# Mutating a nanobody against a carboxypeptidase regulatory-like domain-containing protein

Target, from a candidate division NC10 bacterium: MTMRRIGYVALVGWLTVLPSGSPAQEAMDASSLRLRWDVDPPAQGLQTVCGRVFNDQQMAARRVRVRVEGLDERGEVTRRRDGDVLGQISSRSAGLFCVSMAAGAATYRVTVVSVEWVAETQSP

Starting nanobody (both chains numbered sequentially): QVQLQESGGGLVQAGGSLRLSCAASGSISRWRMLTWYRQAPGKQREWVATMLSGGFAKYASSVEGRFTLSRDNAKNTVYLQMNSLKPEDTAVYYCNLLHGGRHYWGQGTQVTVSS

Structure prediction before any mutation:
Amino acid sequence: MTMRRIGYVALVGWLTVLPSGSPAQEAMDASSLRLRWDVDPPAQGLQTVCGRVFNDQQMAARRVRVRVEGLDERGEVTRRRDGDVLGQISSRSAGLFCVSMAAGAATYRVTVVSVEWVAETQSP
Amino acid sequence: QVQLQESGGGLVQAGGSLRLSCAASGSISRWRMLTWYRQAPGKQREWVATMLSGGFAKYASSVEGRFTLSRDNAKNTVYLQMNSLKPEDTAVYYCNLLHGGRHYWGQGTQVTVSS
């Protein structure tokens, strides 16, 4: 009575909280791409954010767009600019982007805002 | 002020090779990104290849495996080695430099690939 109940509740409760919360995924939405970026020092009133978009998926990603948001010290967005990732990002490869915008943000945030997933093109 | 000078274009037979250069002048301690574009008559400009200052490079699928970027930091120059050229590679090739948040363009160099 007691032993069965304790073991079952603990295992089920723990597992259902952690793993079932995972976005399964259609896995093929923009959140399936990982980003790394850096921010250049300001130059003549401009600041450039460059980075890479990593595609760990089995399909190619194309028409990938990123959104760069500059935040003030209070965390409010004061600048926003979208940019394109050049070319197609093959499976297990990275694409690159640079977005220039008015300088003056305290920090930056970058997200992927769109992607088109396509089958890998095979070379003859 | 940054000025770009492209060179190395010319006429070549299909299957041949050319090396284009994009040399940046001026006192730049560091460029951020250099991109080659090309434009054939009557067509829109097409992205060819890009190199970031850290050396990471990407290529359009139509040229990958045939074209290679390399650089000589001492000369502020990036090279585009073009091998196995095809008639459809015929275009004016332009380099674009991103430096200090601004884009700078060269005047272009003609590449003509005859069959």
């Amino acid at each position: 009575m007691t032993m069965r109940r304790i073991g079952y509740v603990a295992l089920v409760g723990w597992l259902t909280v952690l793993p079932s919360g995972s976005p399964a995924q259609e896995a093929m939405d923009a959140s399936s791409l990982r980003l790394r970026w850096d921010v250049d020092p300001p130059a003549q009133g401009l600041q450039t954010v460059c980075g890479r978009v990593f595609n760990d998926q089995q399909m190619a990603a194309r028409r990938v767009r990123v959104r760069v948001e500059g935040l003030d010290e209070r965390g409010e967005v004061t600048r926003r600019r979208d940019g394109d990732v050049l070319g197609q990002i093959s499976s297990r490869s990275a694409g690159l982007f640079c977005v220039s915008m008015a300088a003056g943000a305290a920090t930056y945030r970058v997200t992927v805002v769109s992607v088109e997933w396509v089958a890998e093109t095979q070379s003859p | 002020q940054v000025q770009l000078q492209e060179s190395g274009g010319g006429l070549v037979q299909a299957g041949g090779s050319l090396r284009l250069s994009c040399a940046a002048s001026g006192s730049i301690s560091r460029w951020r990104m250099l991109t080659w574009y090309r434009q054939a008559p009557g067509k829109q400009r097409e992205w060819v290849a890009t190199m970031l200052s850290g050396g990471f490079a990407k290529y359009a699928s139509s040229v990958e495996g045939r074209f290679t970027l390399s650089r000589d930091n001492a000369k502020n120059t990036v090279y585009l080695q073009m091998n196995s050229l095809k008639p459809e590679d015929t275009a004016v090739y332009y380099c674009n430099l991103l430096h200090g948040g601004r884009h700078y363009w060269g005047q272009g160099t003609q590449v003509t690939v005859s069959s």

All structures and binding effects were predicted from computer-generated models rather than measured.

## Design 1: R32K and K58F

In the presence of R32K and K58F, predicted binding fell below that of the starting nanobody, the first reference. In CDR1, R32 had formed salt bridges with target D38 and D40, whereas lysine reached only D40. In CDR2, K58 had hydrogen-bonded to target S93 and the A94 backbone. Phenylalanine, which cannot donate such bonds, lay against target R52 instead. The pose shifted, and binder positions 56 and 58 both left target L96. Either loss of polar bonding could have mattered.

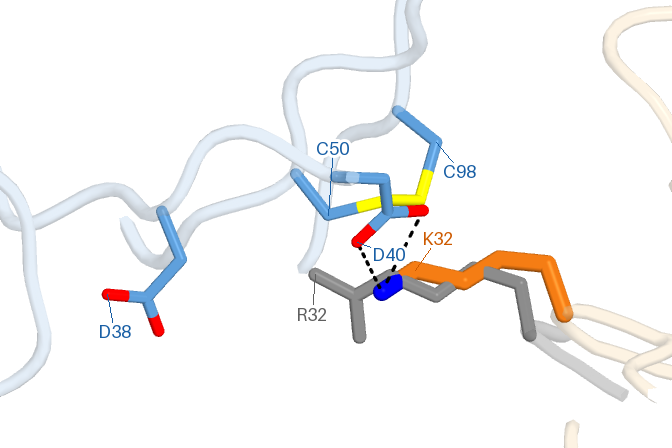
R32K is shown near target D38, D40 and C50, with the old side chain gray, the new one orange and target residues blue. The close-ups each come from a single predicted structure, whose polar contacts are dashed; the text goes by what most predictions agree on, which may be fewer bonds.

## Design 2: R32I and G101S

Here R32I and G101S sharply lowered predicted binding. No reliable pose emerged, so only the old contacts offered clues. Isoleucine lacked the charge that had paired R32 with the target's aspartates. Serine added a side chain in CDR3, where the G101 backbone had hydrogen-bonded to target S100.

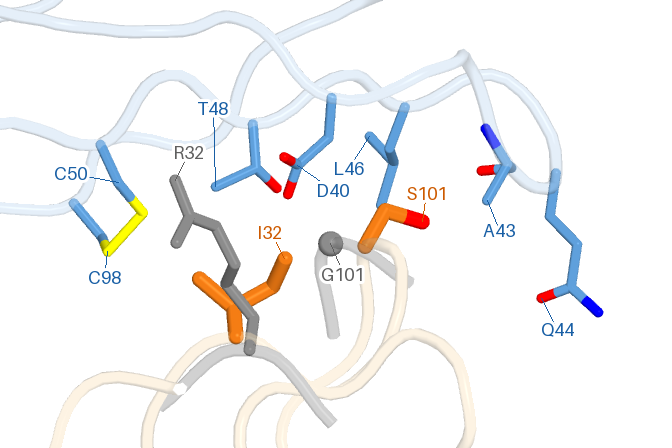
R32I and G101S are overlaid on the reference pose near target D40, L46 and T48.

## Design 3: R32Y and G100L

The R32Y/G100L variant showed a large predicted loss relative to the reference. Tyrosine rested against target D40 and T48 but formed no salt bridges. In CDR3, G100 had only grazed the target, while leucine packed against target Q44 and L46. The pose moved: binder M33 gained contacts, but binder W47, L98 and R102 each lost one. The new packing apparently could not repay these losses.

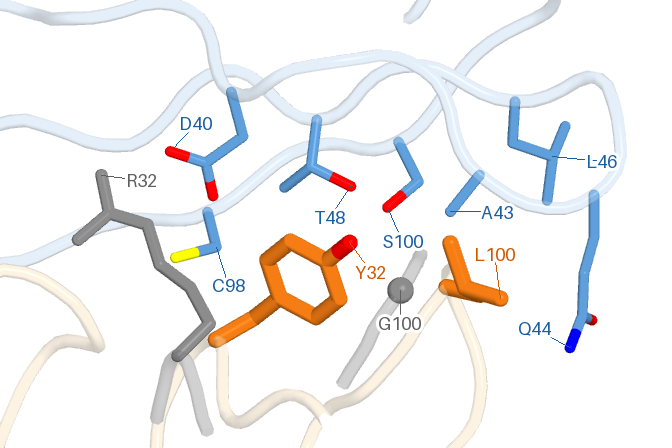
R32Y and G100L are shown with target D40, Q44, L46 and T48.

## Design 4: L52K and G101V

With L52K and G101V, modelled binding appeared greatly diminished. The complex could not be placed with confidence. L52 in CDR2 had made a hydrophobic contact with target L96, probably a poor setting for a charge. Branched valine may also have crowded the close backbone approach of G101.

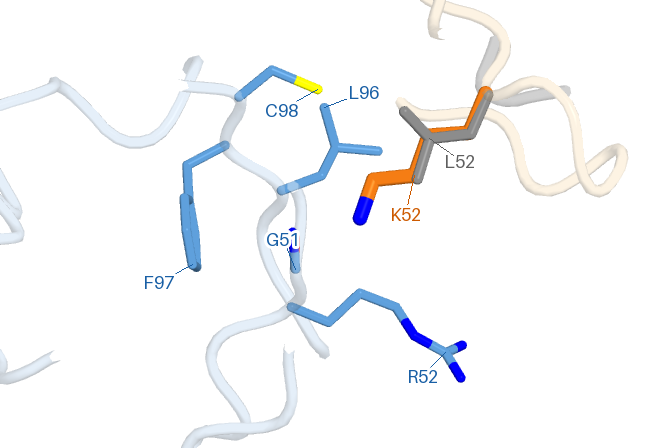
L52K is superimposed on the reference pose beside target R52, L96 and C98.

## Design 5: L98T and R102N

Together, L98T and R102N in CDR3 lowered predicted binding steeply. L98 had packed against target C98, while R102 had hydrogen-bonded to target Q44 and leaned on target L46. Both replacements were shorter and may have fallen short of these partners, although the pose was too uncertain to tell.

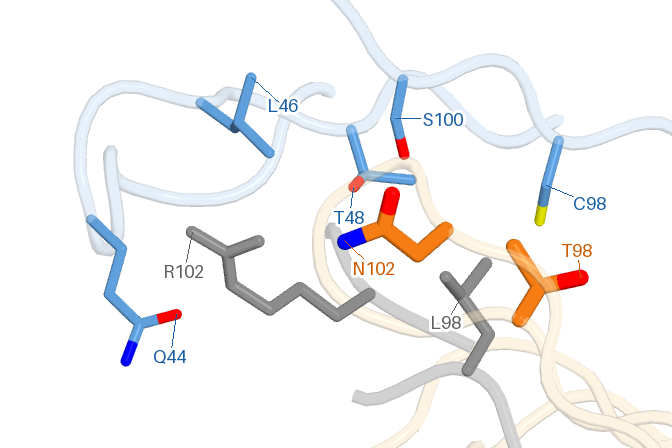
L98T and R102N are shown with target Q44, L46 and C98.

## Design 6: R32Y and G100V

For the R32Y/G100V variant, the predicted result was a large loss. It differed from design 3 only at position 100, and this time no dependable pose was found. The shared removal of R32, with its two salt bridges, was a plausible cause of both losses.

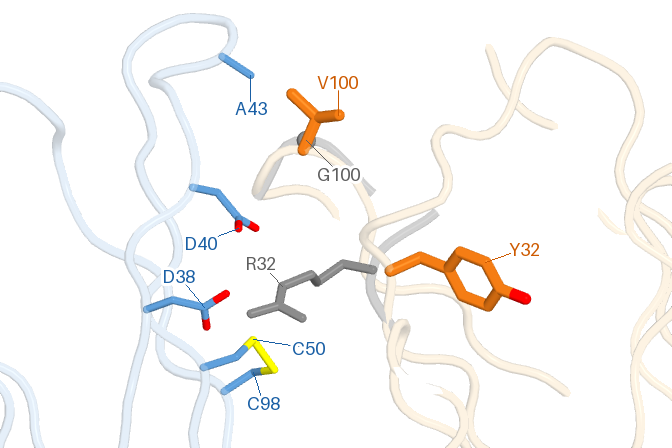
R32Y and G100V are laid over the reference pose near target D38, D40 and A43.

## Design 7: T50W and K58L

In the presence of T50W and K58L, predicted binding was much weaker. The binding geometry remained unresolved. Tryptophan may have been too large for the spot in CDR2 where T50 met target L86, and leucine could not reproduce the hydrogen bonds of K58.

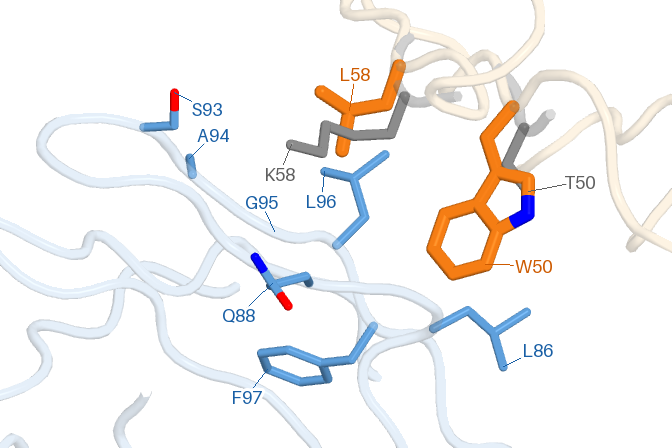
T50W and K58L are shown with target L86, S93, A94 and L96.

## Design 8: K58R and G100Q

Here K58R and G100Q raised predicted binding, and the design became the reference. Arginine gave up the bond to target S93 but kept the bond to the A94 backbone and the packing on L96, suggesting that the S93 bond was dispensable. Glutamine packed against target A43, which glycine had only brushed. That contact may have helped, but neither mutation was tested alone.

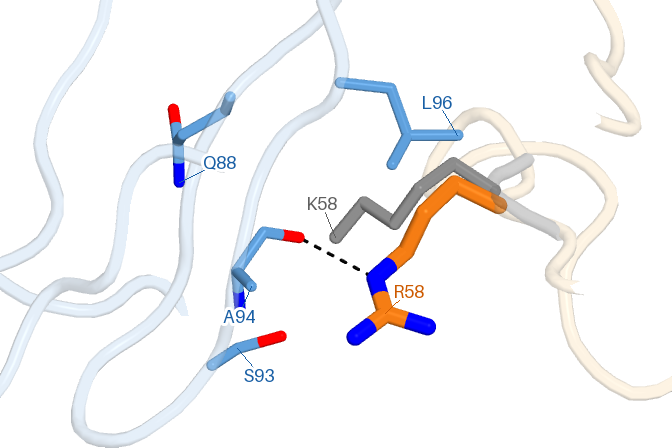
K58R is shown beside target S93, A94 and L96.

## Design 9: L98V and G101F

The L98V/G101F variant suffered a large predicted loss against the new reference. It yielded no trustworthy pose. Valine shortened the side chain that had reached target C98, and phenylalanine placed a ring where glycine had approached target S100 closely.

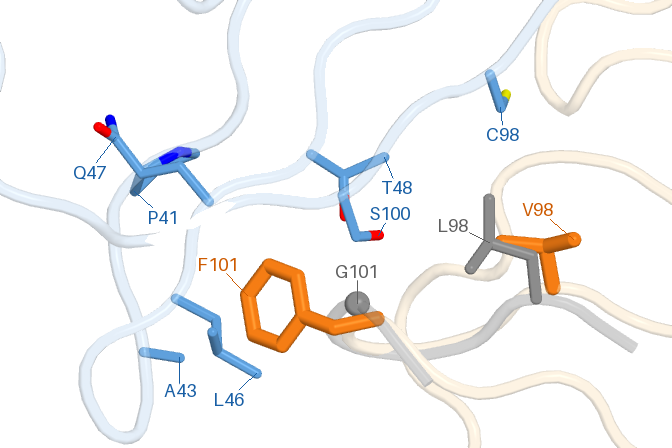
L98V and G101F are shown near target L46, T48, C98 and S100.

## Design 10: I28V and R58N

With I28V and R58N, predicted binding appeared enhanced, and both mutations were carried into the next reference. Position 28 in CDR1 made no lasting target contact before or after. Asparagine, like arginine, bonded to the target A94 backbone and packed against L96, so a neutral amide sufficed there. These unchanged contacts did not explain the gain.

In this model, binder F56 lay against target R52, and binder T50 touched both target L86 and L96. Binder G101 now only skimmed the target.

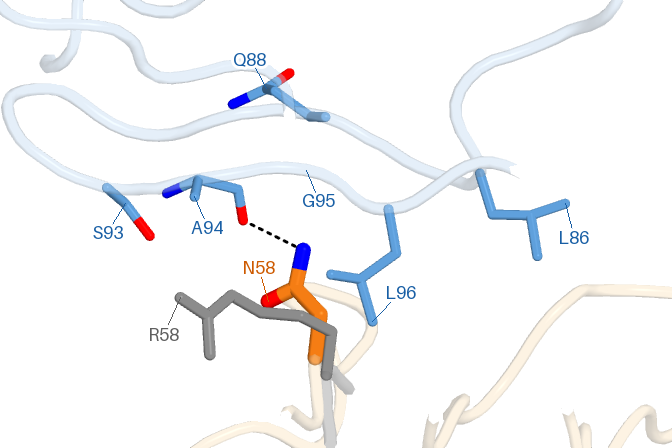
R58N is shown with target A94, G95 and L96.

## Design 11: N58Y and Q100F

Here N58Y and Q100F lowered predicted binding. Tyrosine stayed against target L96 but hydrogen-bonded to target R52 instead of the A94 backbone, and binder F56 lost its contact with R52. Phenylalanine, like glutamine, packed against target A43. Although binder G101 regained its bond to target S100, the rearrangement around position 58 may have cost more.

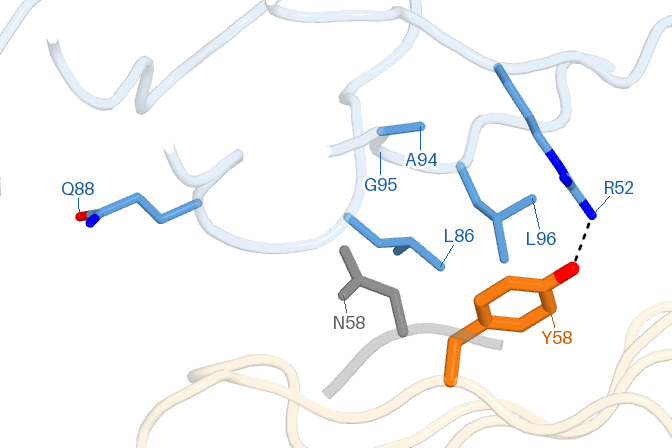
N58Y is shown near target R52, A94 and L96.

## Design 12: F56I and L98I

For the F56I/L98I variant, the computed result was a loss relative to the reference. Isoleucine at 56 preserved the contact with target R52. At 98 it only grazed target C98, perhaps because branching nearer the backbone suited the site less well. Binder M33 gained a contact with target L86 and binder G101 bonded to target S100, evidently without compensating.

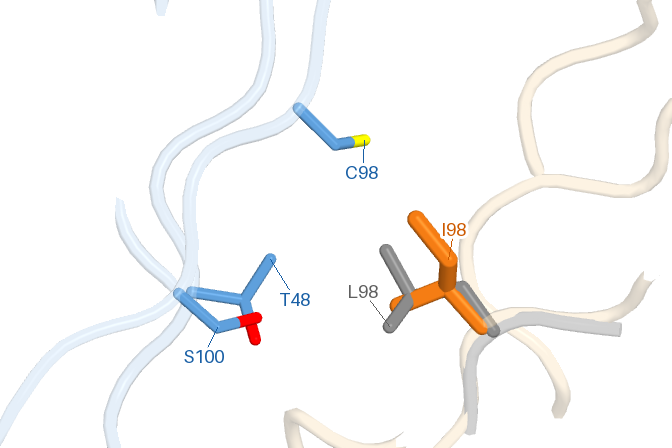
L98I is shown with target T48, C98 and S100.

## Design 13: T50L and G101Y

In the presence of T50L and G101Y, predicted binding dropped sharply. No convincing pose was obtained. Both mutations added bulk, one against target L86 and L96 and the other beside target L46, T48 and S100, so crowding at either site was possible.

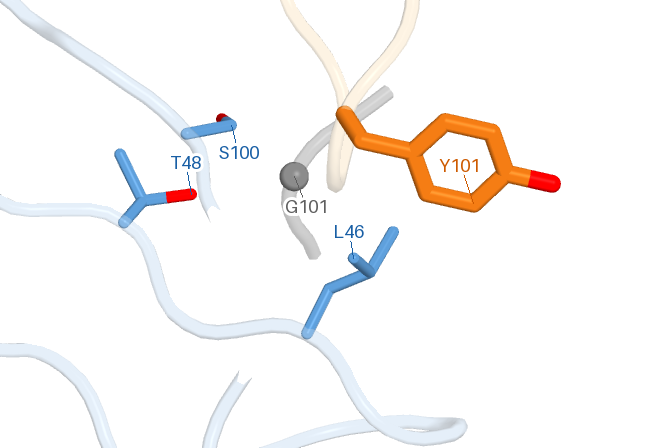
G101Y is shown beside target L46, T48 and S100.

## Design 14: H99Y and G101A

Here H99Y and G101A reduced predicted binding. Neither residue at CDR3 position 99 touched the target consistently. Alanine packed against target L46, and binder F56 gained a contact with target L96. These additions did not account for the decline, which might instead have reflected altered loop flexibility.

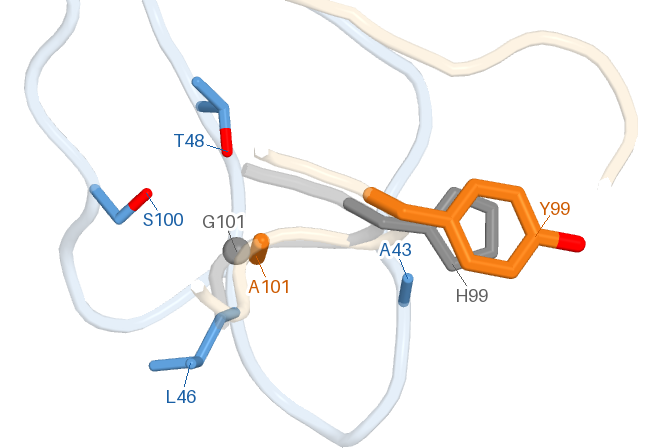
H99Y and G101A are shown near target A43, L46 and T48.

## Design 15: N58V and G101D

The N58V/G101D variant gave a large predicted loss. Its placement on the target was uncertain. Valine had no side-chain donor for the target A94 backbone, and aspartate brought both bulk and charge close to the uncharged target residues L46, T48 and S100.

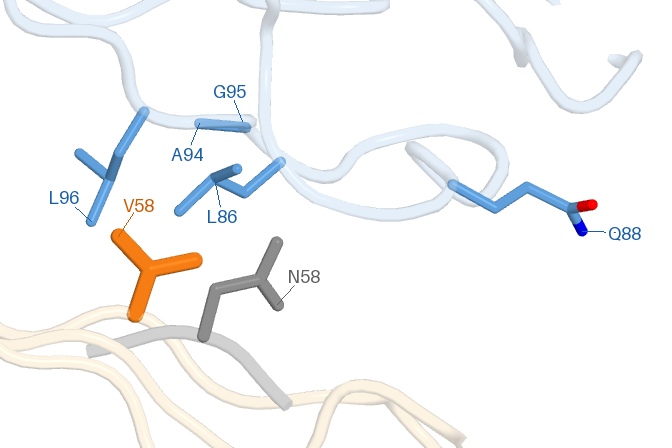
N58V is shown with target L86, A94 and L96.

## Design 16: T50I and Q100T

With T50I and Q100T, modelled binding appeared diminished. Threonine at 100 maintained the contact with target A43. Isoleucine at 50 kept target L96 but lost L86. Binder F56 picked up target L96, while binder N58 lost its bond to the target A94 backbone, hinting that the larger residue at 50 had disturbed its neighbors.

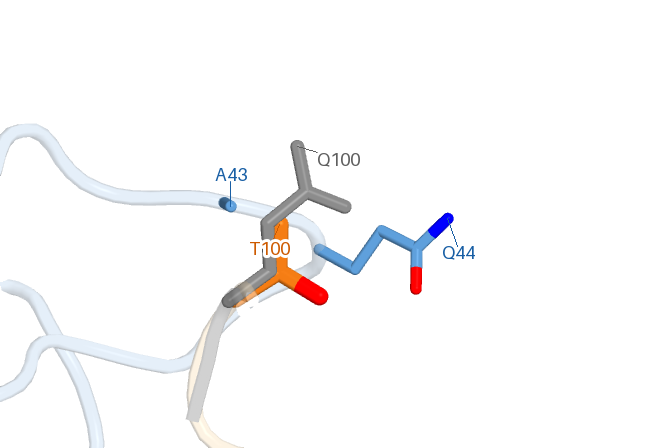
Q100T is shown beside target A43 and Q44.

## Design 17: T50L and L52F

Here T50L and L52F greatly lowered predicted binding. Leucine at 50 kept target L86 but lost L96, while phenylalanine at 52 touched target C98 as well as L96. As in design 16, the bond from binder N58 to the target A94 backbone disappeared. Added bulk in CDR2 may again have pushed this polar contact apart.

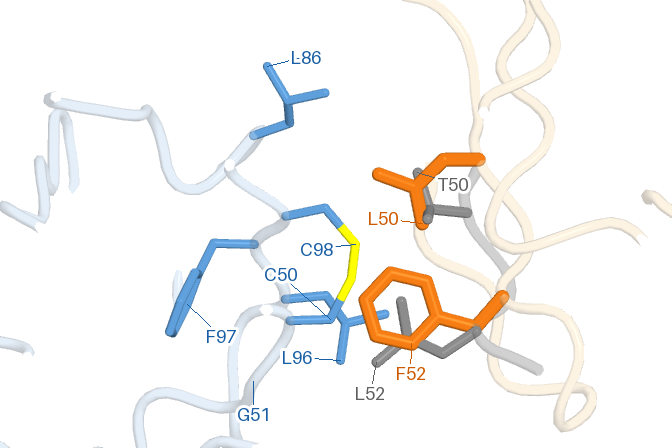
T50L and L52F are shown with target L86, L96 and C98.

## The resulting nanobody

Design 10 was the best overall. It carried I28V, K58N and G100Q relative to the start, with stronger predicted binding and a confidently modelled interface.

Final sequence: QVQLQESGGGLVQAGGSLRLSCAASGSVSRWRMLTWYRQAPGKQREWVATMLSGGFANYASSVEGRFTLSRDNAKNTVYLQMNSLKPEDTAVYYCNLLHQGRHYWGQGTQVTVSS

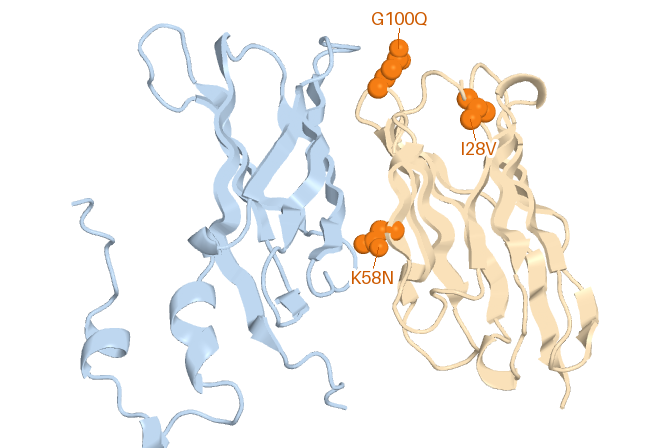
The final complex is shown with the target pale blue, the binder pale orange and the side chains that differ from the start as orange spheres.

## What the predictions favored

Because all mutations came in pairs, the preferences at individual positions remained inferences.

The predictions favored a closely fitted, largely hydrophobic core. Binder M33 and L98 covered target C98, binder T50 and L52 met target L96, and framework W47 lay on target L86 and G87. Position 50 appeared to need a small side chain, and leucine was preferred at 52 and 98.

Around this core, they favored arginine at binder position 32, which engaged both target D38 and D40. Position 58 suited a hydrogen-bond donor able to reach the target A94 backbone while packing against L96, with asparagine in the best design. That design also placed binder F56 against target R52, Q100 against target A43, and R102 against target Q44 and L46.

The changes to avoid, by these predictions, were replacing R32, enlarging T50, shortening or rebranching L98, and putting hydrophobic or aromatic residues at 58. Glycine was favored at 101, since every design with a side chain there fared worse, even with alanine. Extra packing did not appear to make up for losing the salt bridges or the bond to the target A94 backbone.